The target is a DUF6291 domain-containing protein from Dysosmobacter, and the sequence used may be just one domain of it.

Target sequence: MENLKKSFVVYLDAYPHVLTLTPEERGQLFTCLFWYAGNAAGREHPMDVTAAGAQCRELSPRALMCFYFMADAIARDTEKWGEKRKSYQRSAAKRLERRQAFQGPGVDVYPTKAEEKALLGD

The site was largely helical, taking in the target's Asp13 to Leu21, Val49 and Thr50, and Pro61 to Glu79. It mixed hydrophobic side chains, such as Met65, Tyr68 and Phe69, with charged ones, such as Arg62 and Asp72. The binder was a 125-residue nanobody, numbered here sequentially rather than by an antibody scheme. All structures and binding outcomes below were computed, not measured.

Starting nanobody: QVQLVESGGGVVQTGDSLMLSCTVSGHISSNYLAGWFRQTPRKQREFVAAIFSSGRVIIYGNSVKGRFTVSRDNAKNMVYLRMNSLKPEDTAVYFCAVLKSWSGLPDEPESYDYWGQGTQVTVSS

Here is the predicted structure of the unmutated complex.
Amino acid sequence: MENLKKSFVVYLDAYPHVLTLTPEERGQLFTCLFWYAGNAAGREHPMDVTAAGAQCRELSPRALMCFYFMADAIARDTEKWGEKRKSYQRSAAKRLERRQAFQGPGVDVYPTKAEEKALLGD
Amino acid sequence: QVQLVESGGGVVQTGDSLMLSCTVSGHISSNYLAGWFRQTPRKQREFVAAIFSSGRVIIYGNSVKGRFTVSRDNAKNMVYLRMNSLKPEDTAVYFCAVLKSWSGLPDEPESYDYWGQGTQVTVSS
């Protein structure tokens, strides 16, 4: 899928829990979160977080618990981002459709810059 | 302190459905793992299901997978267990539990910080 979400949020309430991990565990956790957010969560058919955690075989039990809590939030935020993008696309398509209907047949109607951006899923 | 109260238990027939509720109150944010466990008189507590903070990470025990679903409503601080296709083997006291330390394992009772009093579910033949 093109135009995937380009970022994810790490919430500050994770901080005291991440501190219980060793530096190696933190590095492994960080890599798994990037992989999940960039490759698994944002797809049209996103990978279930539990299945994603199972693929991160290097995580210790403590790091895996952190992964579940943090990836759970990533999954929520990615879903909300996708819903908002689809809503903008629908609104832009409706405005363009109404303008085209108003102008009548044989008149080319082009999207505004804002409409084009929304329709491309930005 | 955190307090958990289960409700919705009762006597039902084989094949019936039942929904349990757990009210989570006290000084706690919604950022906790909620678990459901069950216990018969002669056995250790058996893991049923666990649900993470946003409700998107869910883990089920093997004996209930496909029949039970867990959900939560963070605005109401409620956790739910919907039990479908109930069998006599599902007869037990059901407990909800909360883990907020992010340590331990979701299927280990010792990992959970707070427990409810339990609600009885009885499934007749």
């Amino acid at each position: 899928m093109e135009n995937l979400k380009k970022s994810f949020v790490v919430y500050l309430d994770a901080y005291p829990h991440v501190l219980t991990l060793t530096p190696e565990e933190r590095g492994q956790l960080f890599t798994c979160l990037f992989w999940y957010a960039g490759n698994a969560a944002g797809r049209e058919h996103p990978m279930d977080v539990t299945a994603a955690g199972a693929q991160c075989r290097e995580l210790s039990p403590r790091a895996l618990m952190c992964f579940y809590f943090m990836a759970d939030a990533i999954a929520r935020d990615t879903e909300k981002w996708g819903e908002k993008r689809k809503s903008y696309q629908r609104s832009a398509a409706k405005r363009l459709e109404r303008r085209q209907a108003f102008q009548g047949p044989g008149v080319d109607v082009y999207p505004t810059k804002a409409e084009e951006k929304a329709l491309l899923g930005d | 302190q955190v307090q958990l109260v289960e409700s919705g238990g009762g006597v039902v027939q084989t094949g019936d459905s039942l929904m349990l509720s757990c009210t989570v109150s006290g000084h706690i944010s919604s950022n906790y793992l909620a678990g459901w466990f069950r216990q018969t008189p002669r056995k250790q507590r058996e893991f049923v299901a666990a649900i993470f903070s946003s409700g998107r990470v869910i883990i089920y025990g093997n004996s209930v997978k496909g029949r039970f679903t867990v959900s939560r409503d963070n605005a109401k601080n409620m956790v739910y267990l919907r039990m479908n296709s109930l069998k006599p083997e599902d007869t037990a006291v059901y407990f909800c539990a909360v883990l907020k330390s992010w340590s331990g394992l979701p299927d280990e009772p010792e990992s959970y910080d707070y427990w409810g009093q339990g609600t009885q579910v009885t499934v007749s033949s």

The first trial made S53R in CDR2, where serine had formed a backbone hydrogen bond to the target's Asp72. Predicted binding was stronger, and the mutation was kept. Arginine preserved that bond and added a salt bridge to the target's Asp13, which probably outweighed the cost of lying near the target's like-charged Arg76.

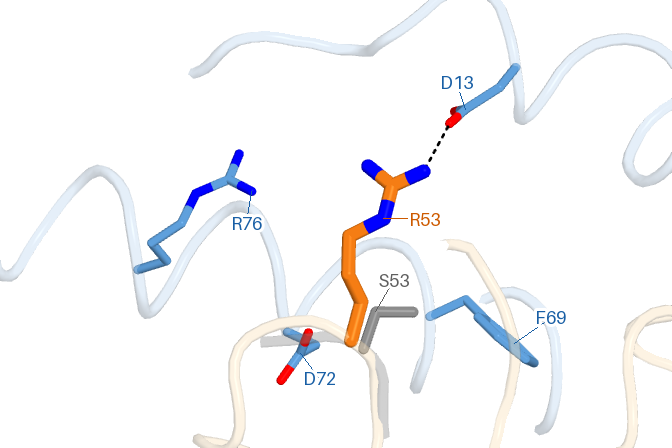
S53R, with the old side chain in gray, the new one in orange, and target residues Asp13, Phe69, Asp72 and Arg76 in blue. The close-ups each come from a single predicted structure, whose polar contacts are dashed; the description keeps to bonds found in a majority of the models.

Trial 2 tested W102F in CDR3. The tryptophan had rested against the target's Ala14, His17, Cys66, Phe69 and Met70. Predicted affinity fell sharply, and Trp102 stayed. The variant could not be placed reliably on the target, so there were no trustworthy contacts to explain the drop.

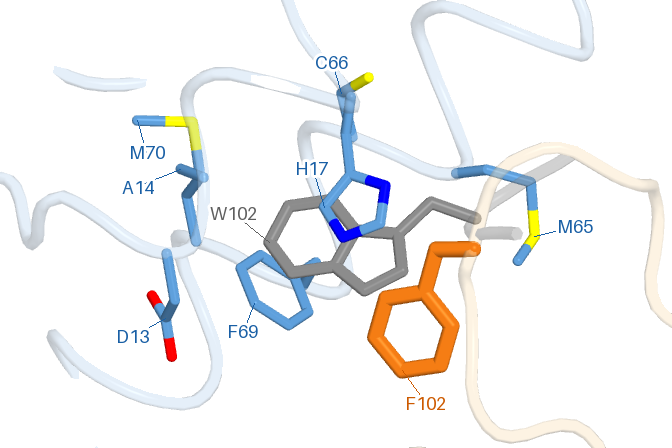
W102F among target residues Ala14, His17, Cys66, Phe69 and Met70.

Trial 3 introduced F52L, replacing a CDR2 ring that had touched the target's Met65, Tyr68, Phe69 and Asp72. The modelled interaction got stronger, making this the best design so far. Leucine reached only Phe69 and Asp72, while the binder's Asn31 left the target's Asp13 for those same residues, and Arg53 lost its salt bridge. The smaller side chain may have let the neighboring loops settle differently.

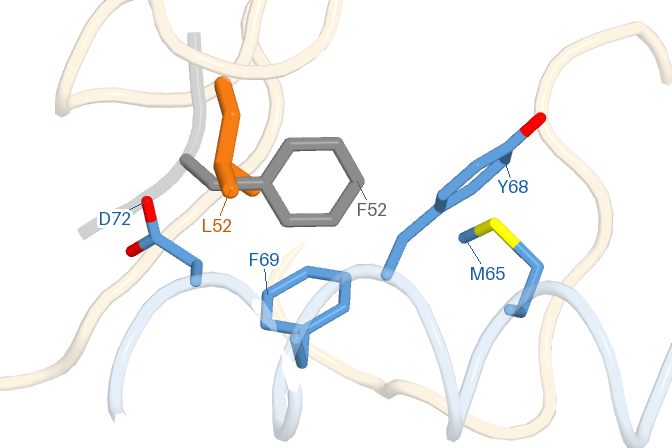
F52L beside target residues Met65, Tyr68, Phe69 and Asp72.

In trial 4, L52S+W102F replaced both the leucine on the target's Phe69 and Asp72 and the tryptophan lying between the target's His17 and Phe69. The pair underperformed badly in silico and was dropped. Ser52 made no lasting contact, and Phe102 touched only the target's Met65 and Phe69. Reduced hydrophobic burial was a plausible cause, though neither mutation could be singled out.

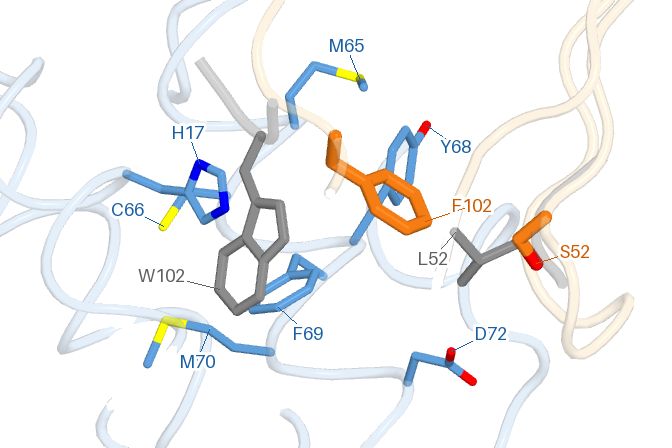
L52S+W102F with target residues His17, Met65, Tyr68, Phe69 and Asp72.

Trial 5 tried W102P, removing an indole that now touched the target's Asp13 as well as its earlier partners. Predicted binding was about the same, and tryptophan was retained. Proline contacted just the target's His17 and Phe69, but the binder's Ser101 and Ser103 gained hydrogen bonds to His17, perhaps compensating.

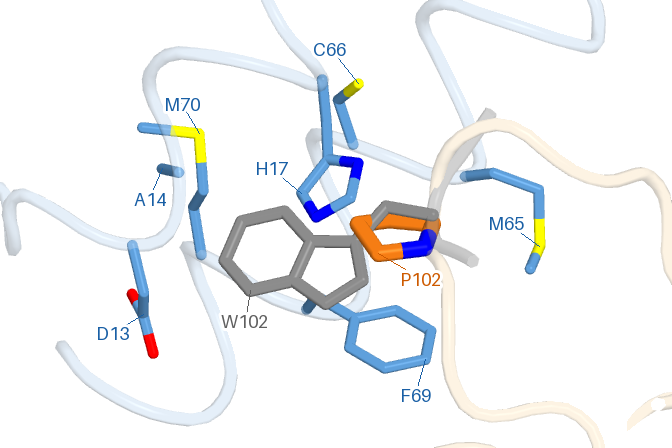
W102P with target residues Asp13, Ala14, His17, Cys66, Phe69 and Met70.

Trial 6 combined K100Y+L105Y in CDR3. Lys100 had only grazed the target's His17, while Leu105 had leaned on the target's Pro61 and Arg62. Predicted affinity fell, so neither was adopted. Tyr100 remained peripheral, and Tyr105 kept Pro61 but lost Arg62. The larger ring may have fitted that spot poorly, although its effect was not isolated.

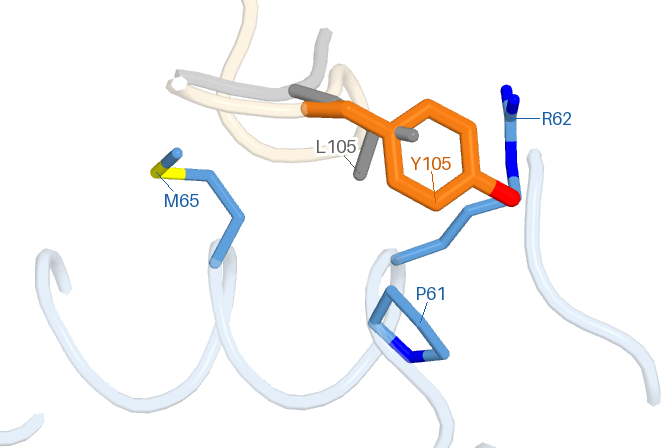
L105Y near target residues Pro61, Arg62 and Met65.

Trial 7 brought in I58T+S111E. Ile58 in CDR2 had made a backbone hydrogen bond to the target's Thr50, and Ser111 in CDR3 had lacked any consistent contact. This variant outperformed the best design so far in silico, and both mutations were carried forward. Thr58 kept the backbone bond, and Glu111 formed a salt bridge with the target's Arg62. The binder's Leu33 and Ile59 also gained the target's Met65, and Trp102 added a hydrogen bond to the target's His17. The charge pair was an appealing explanation, but the mutations arrived together.

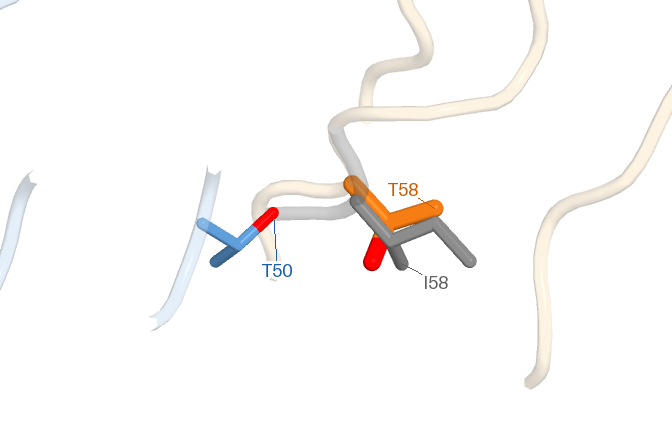
I58T next to target residue Thr50.

Trial 8 made S103F+E111D. Ser103 had hydrogen-bonded to the target's Thr20 and, through backbone, to Arg62, the partner of the binder's Glu111. Predicted binding was much weaker, and the pair was discarded. Phe103 lay against the target's Pro16, His17 and Thr20 without those bonds, and Asp111 made no stable contact. Aspartate may have been too short to reach, or the bulky ring may have displaced the loop.

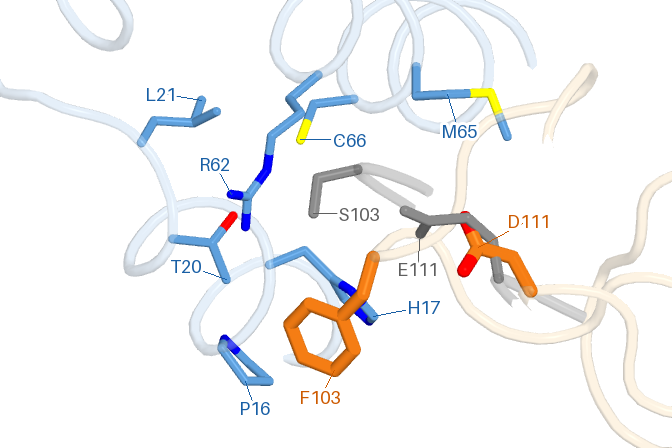
S103F+E111D with target residues Pro16, His17, Thr20 and Arg62.

Trial 9 returned to W102P. By then, Trp102 supplemented its packing with hydrogen bonds to the target's His17 and a backbone-to-backbone bond with the target's Cys66. The mutation was predicted to impair binding severely and was not kept. Proline touched only the target's Pro16 and His17, and the binder's Ser103 and Glu111 lost their links to Thr20 and Arg62. Proline has no backbone NH and restricts loop shape, which may have mattered more with this polar network in place than in trial 5.

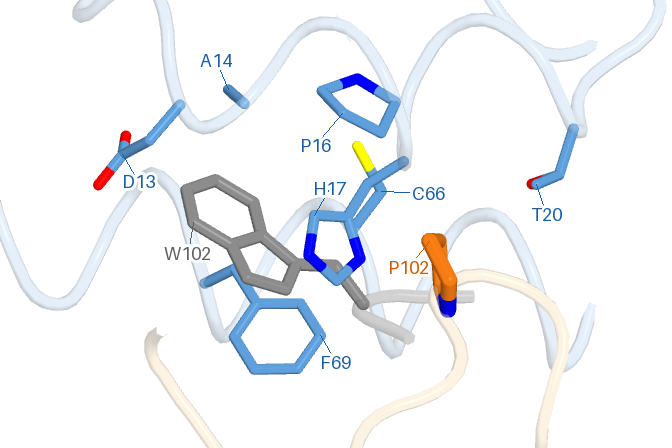
W102P with target residues Pro16, His17, Thr20, Cys66 and Phe69.

Trial 10 exchanged isomers with L52I, where leucine had touched the target's Phe69 and Asp72. The modelled interaction was essentially unchanged, and leucine stayed. Isoleucine met the same residues, suggesting that the branching pattern mattered little.

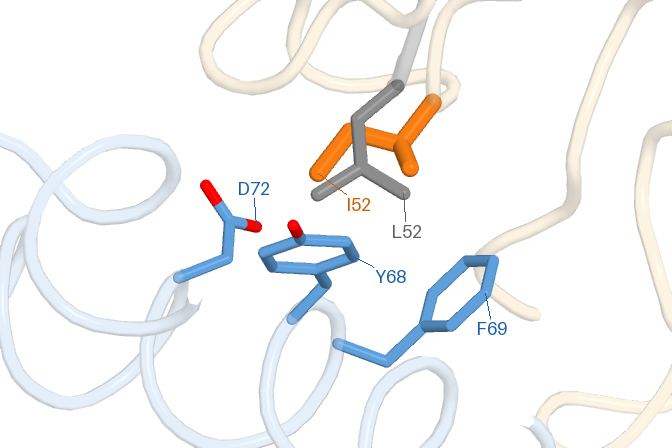
L52I beside target residues Tyr68, Phe69 and Asp72.

Trial 11 revisited W102F, with tryptophan still packed against and bonded to the target's His17 and Cys66. Predicted affinity held about level, and Trp102 was left in place. Phenylalanine lost the target's Asp13 and Met70 but kept the other packing and the backbone bonds. Mutations accumulated since trial 2 may have steadied the pose enough to accommodate a smaller ring.

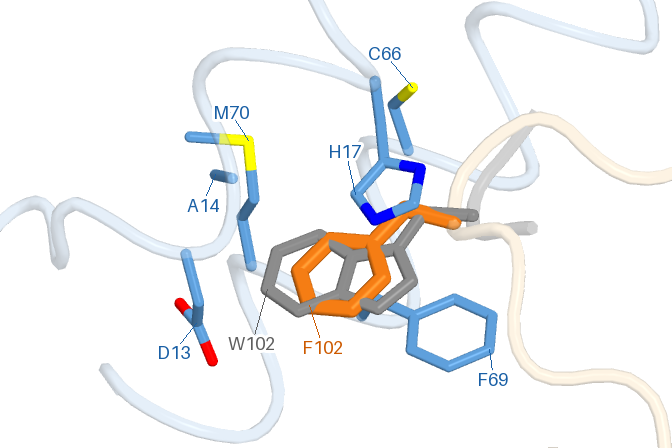
W102F among target residues Ala14, His17, Cys66, Phe69 and Met70.

Trial 12 applied E111W to the glutamate paired with the target's Arg62. The modelled interaction got weaker, so glutamate remained. Tryptophan found no steady partner, and the contacts with the target's Met65 gained in trial 7 disappeared, along with a hydrogen bond to His17. This single mutation supported the idea that the salt bridge helped hold the interface together.

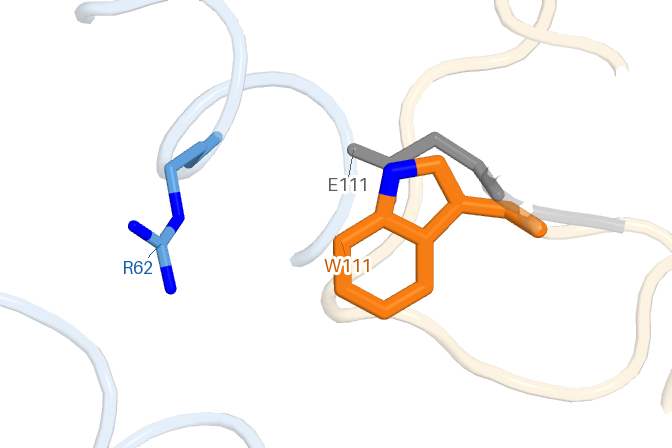
E111W near target residue Arg62.

Trial 13 tested S101F, at a CDR3 serine that had merely brushed the target's His17 and Phe69. Predicted binding hardly moved, and serine was kept. The ring settled on the target's His17 and Thr20 while the binder's Leu33 lost the target's Met65, possibly an even trade.

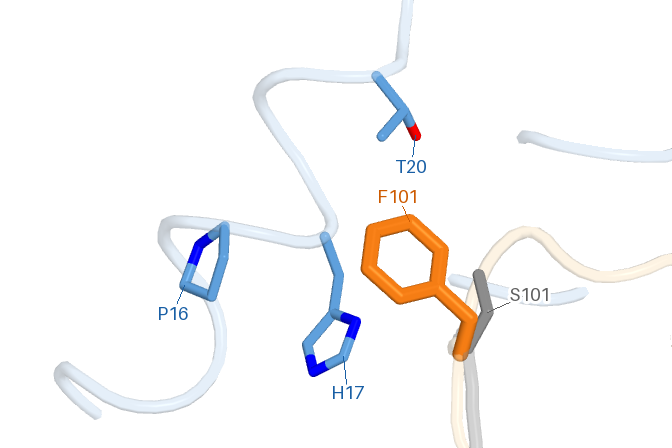
S101F with target residues Pro16, His17 and Thr20.

Trial 14 used I59V to shorten a CDR2 side chain resting on the target's Met65 and Tyr68. The variant performed about equally in silico and was not adopted. Valine held neither contact, implying that this packing contributed little.

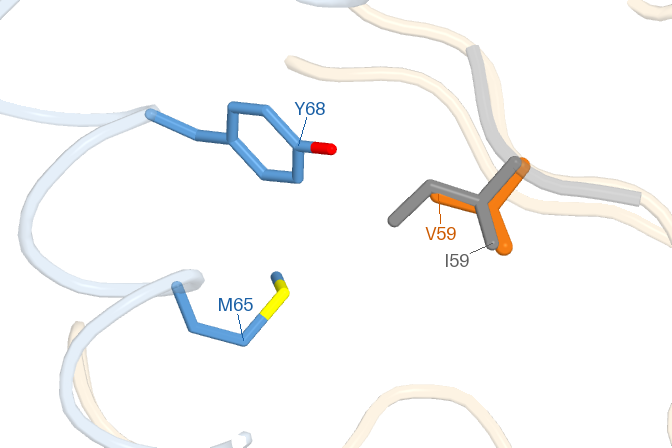
I59V near target residues Met65 and Tyr68.

Trial 15 paired L52V+K100T, changing the leucine on the target's Phe69 and Asp72 and the lysine at the fringe of the target's His17. Predicted affinity was similar, and the best design so far stood. Val52 retained only Phe69, and Thr100 stayed marginal, so a smaller aliphatic side chain at 52 appeared sufficient.

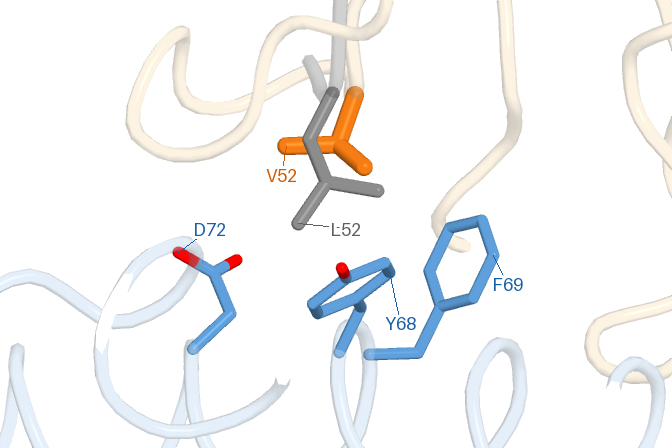
L52V beside target residues Tyr68, Phe69 and Asp72.

The best design overall came from trial 7 and carried F52L+S53R+I58T+S111E. Its predicted binding was far stronger than the starting nanobody's, and its interface was modelled with confidence.

Final nanobody: QVQLVESGGGVVQTGDSLMLSCTVSGHISSNYLAGWFRQTPRKQREFVAAILRSGRVTIYGNSVKGRFTVSRDNAKNMVYLRMNSLKPEDTAVYFCAVLKSWSGLPDEPEEYDYWGQGTQVTVSS

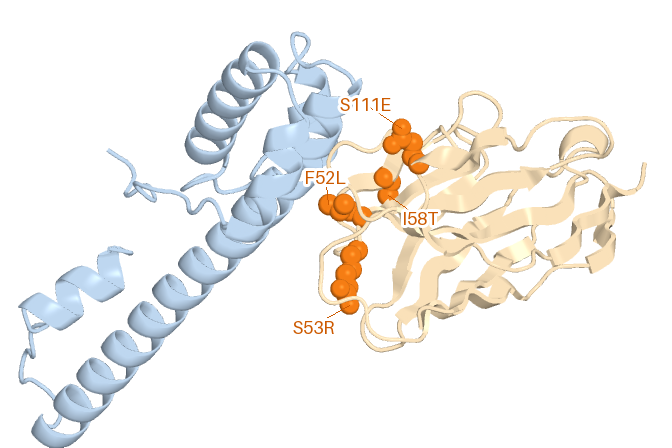
The whole final complex, with the target in pale blue, the binder in pale orange, and side chains that differ from the start as orange spheres.

For this target, the predictions favored hydrophobic cover around Met65 and Phe69, flanked by polar anchors. At binder position 52 they preferred a modest aliphatic side chain: leucine outperformed phenylalanine, and isoleucine or valine appeared to serve as well. At 102, tryptophan was the dependable choice for the patch around the target's His17, Cys66 and Phe69, since phenylalanine and proline were each tolerated in one background and very costly in another.

On the CDR3 side, the predictions favored Glu111 opposite the target's Arg62, with Ser103 and Leu105 retained nearby. On the other side, the binder's Asn31, Ser54 and Arg56 engaged the target's Asp72, and Arg56 also paired with Glu79, though these positions were never varied. Arg53 helped when introduced but was absent from the final contacts, while positions 59 and 101 tolerated the changes tried. The predictions argued against tryptophan at 111 and, less certainly because they were tested only in pairs, against serine at 52, aspartate at 111 and aromatic rings at 100, 103 or 105.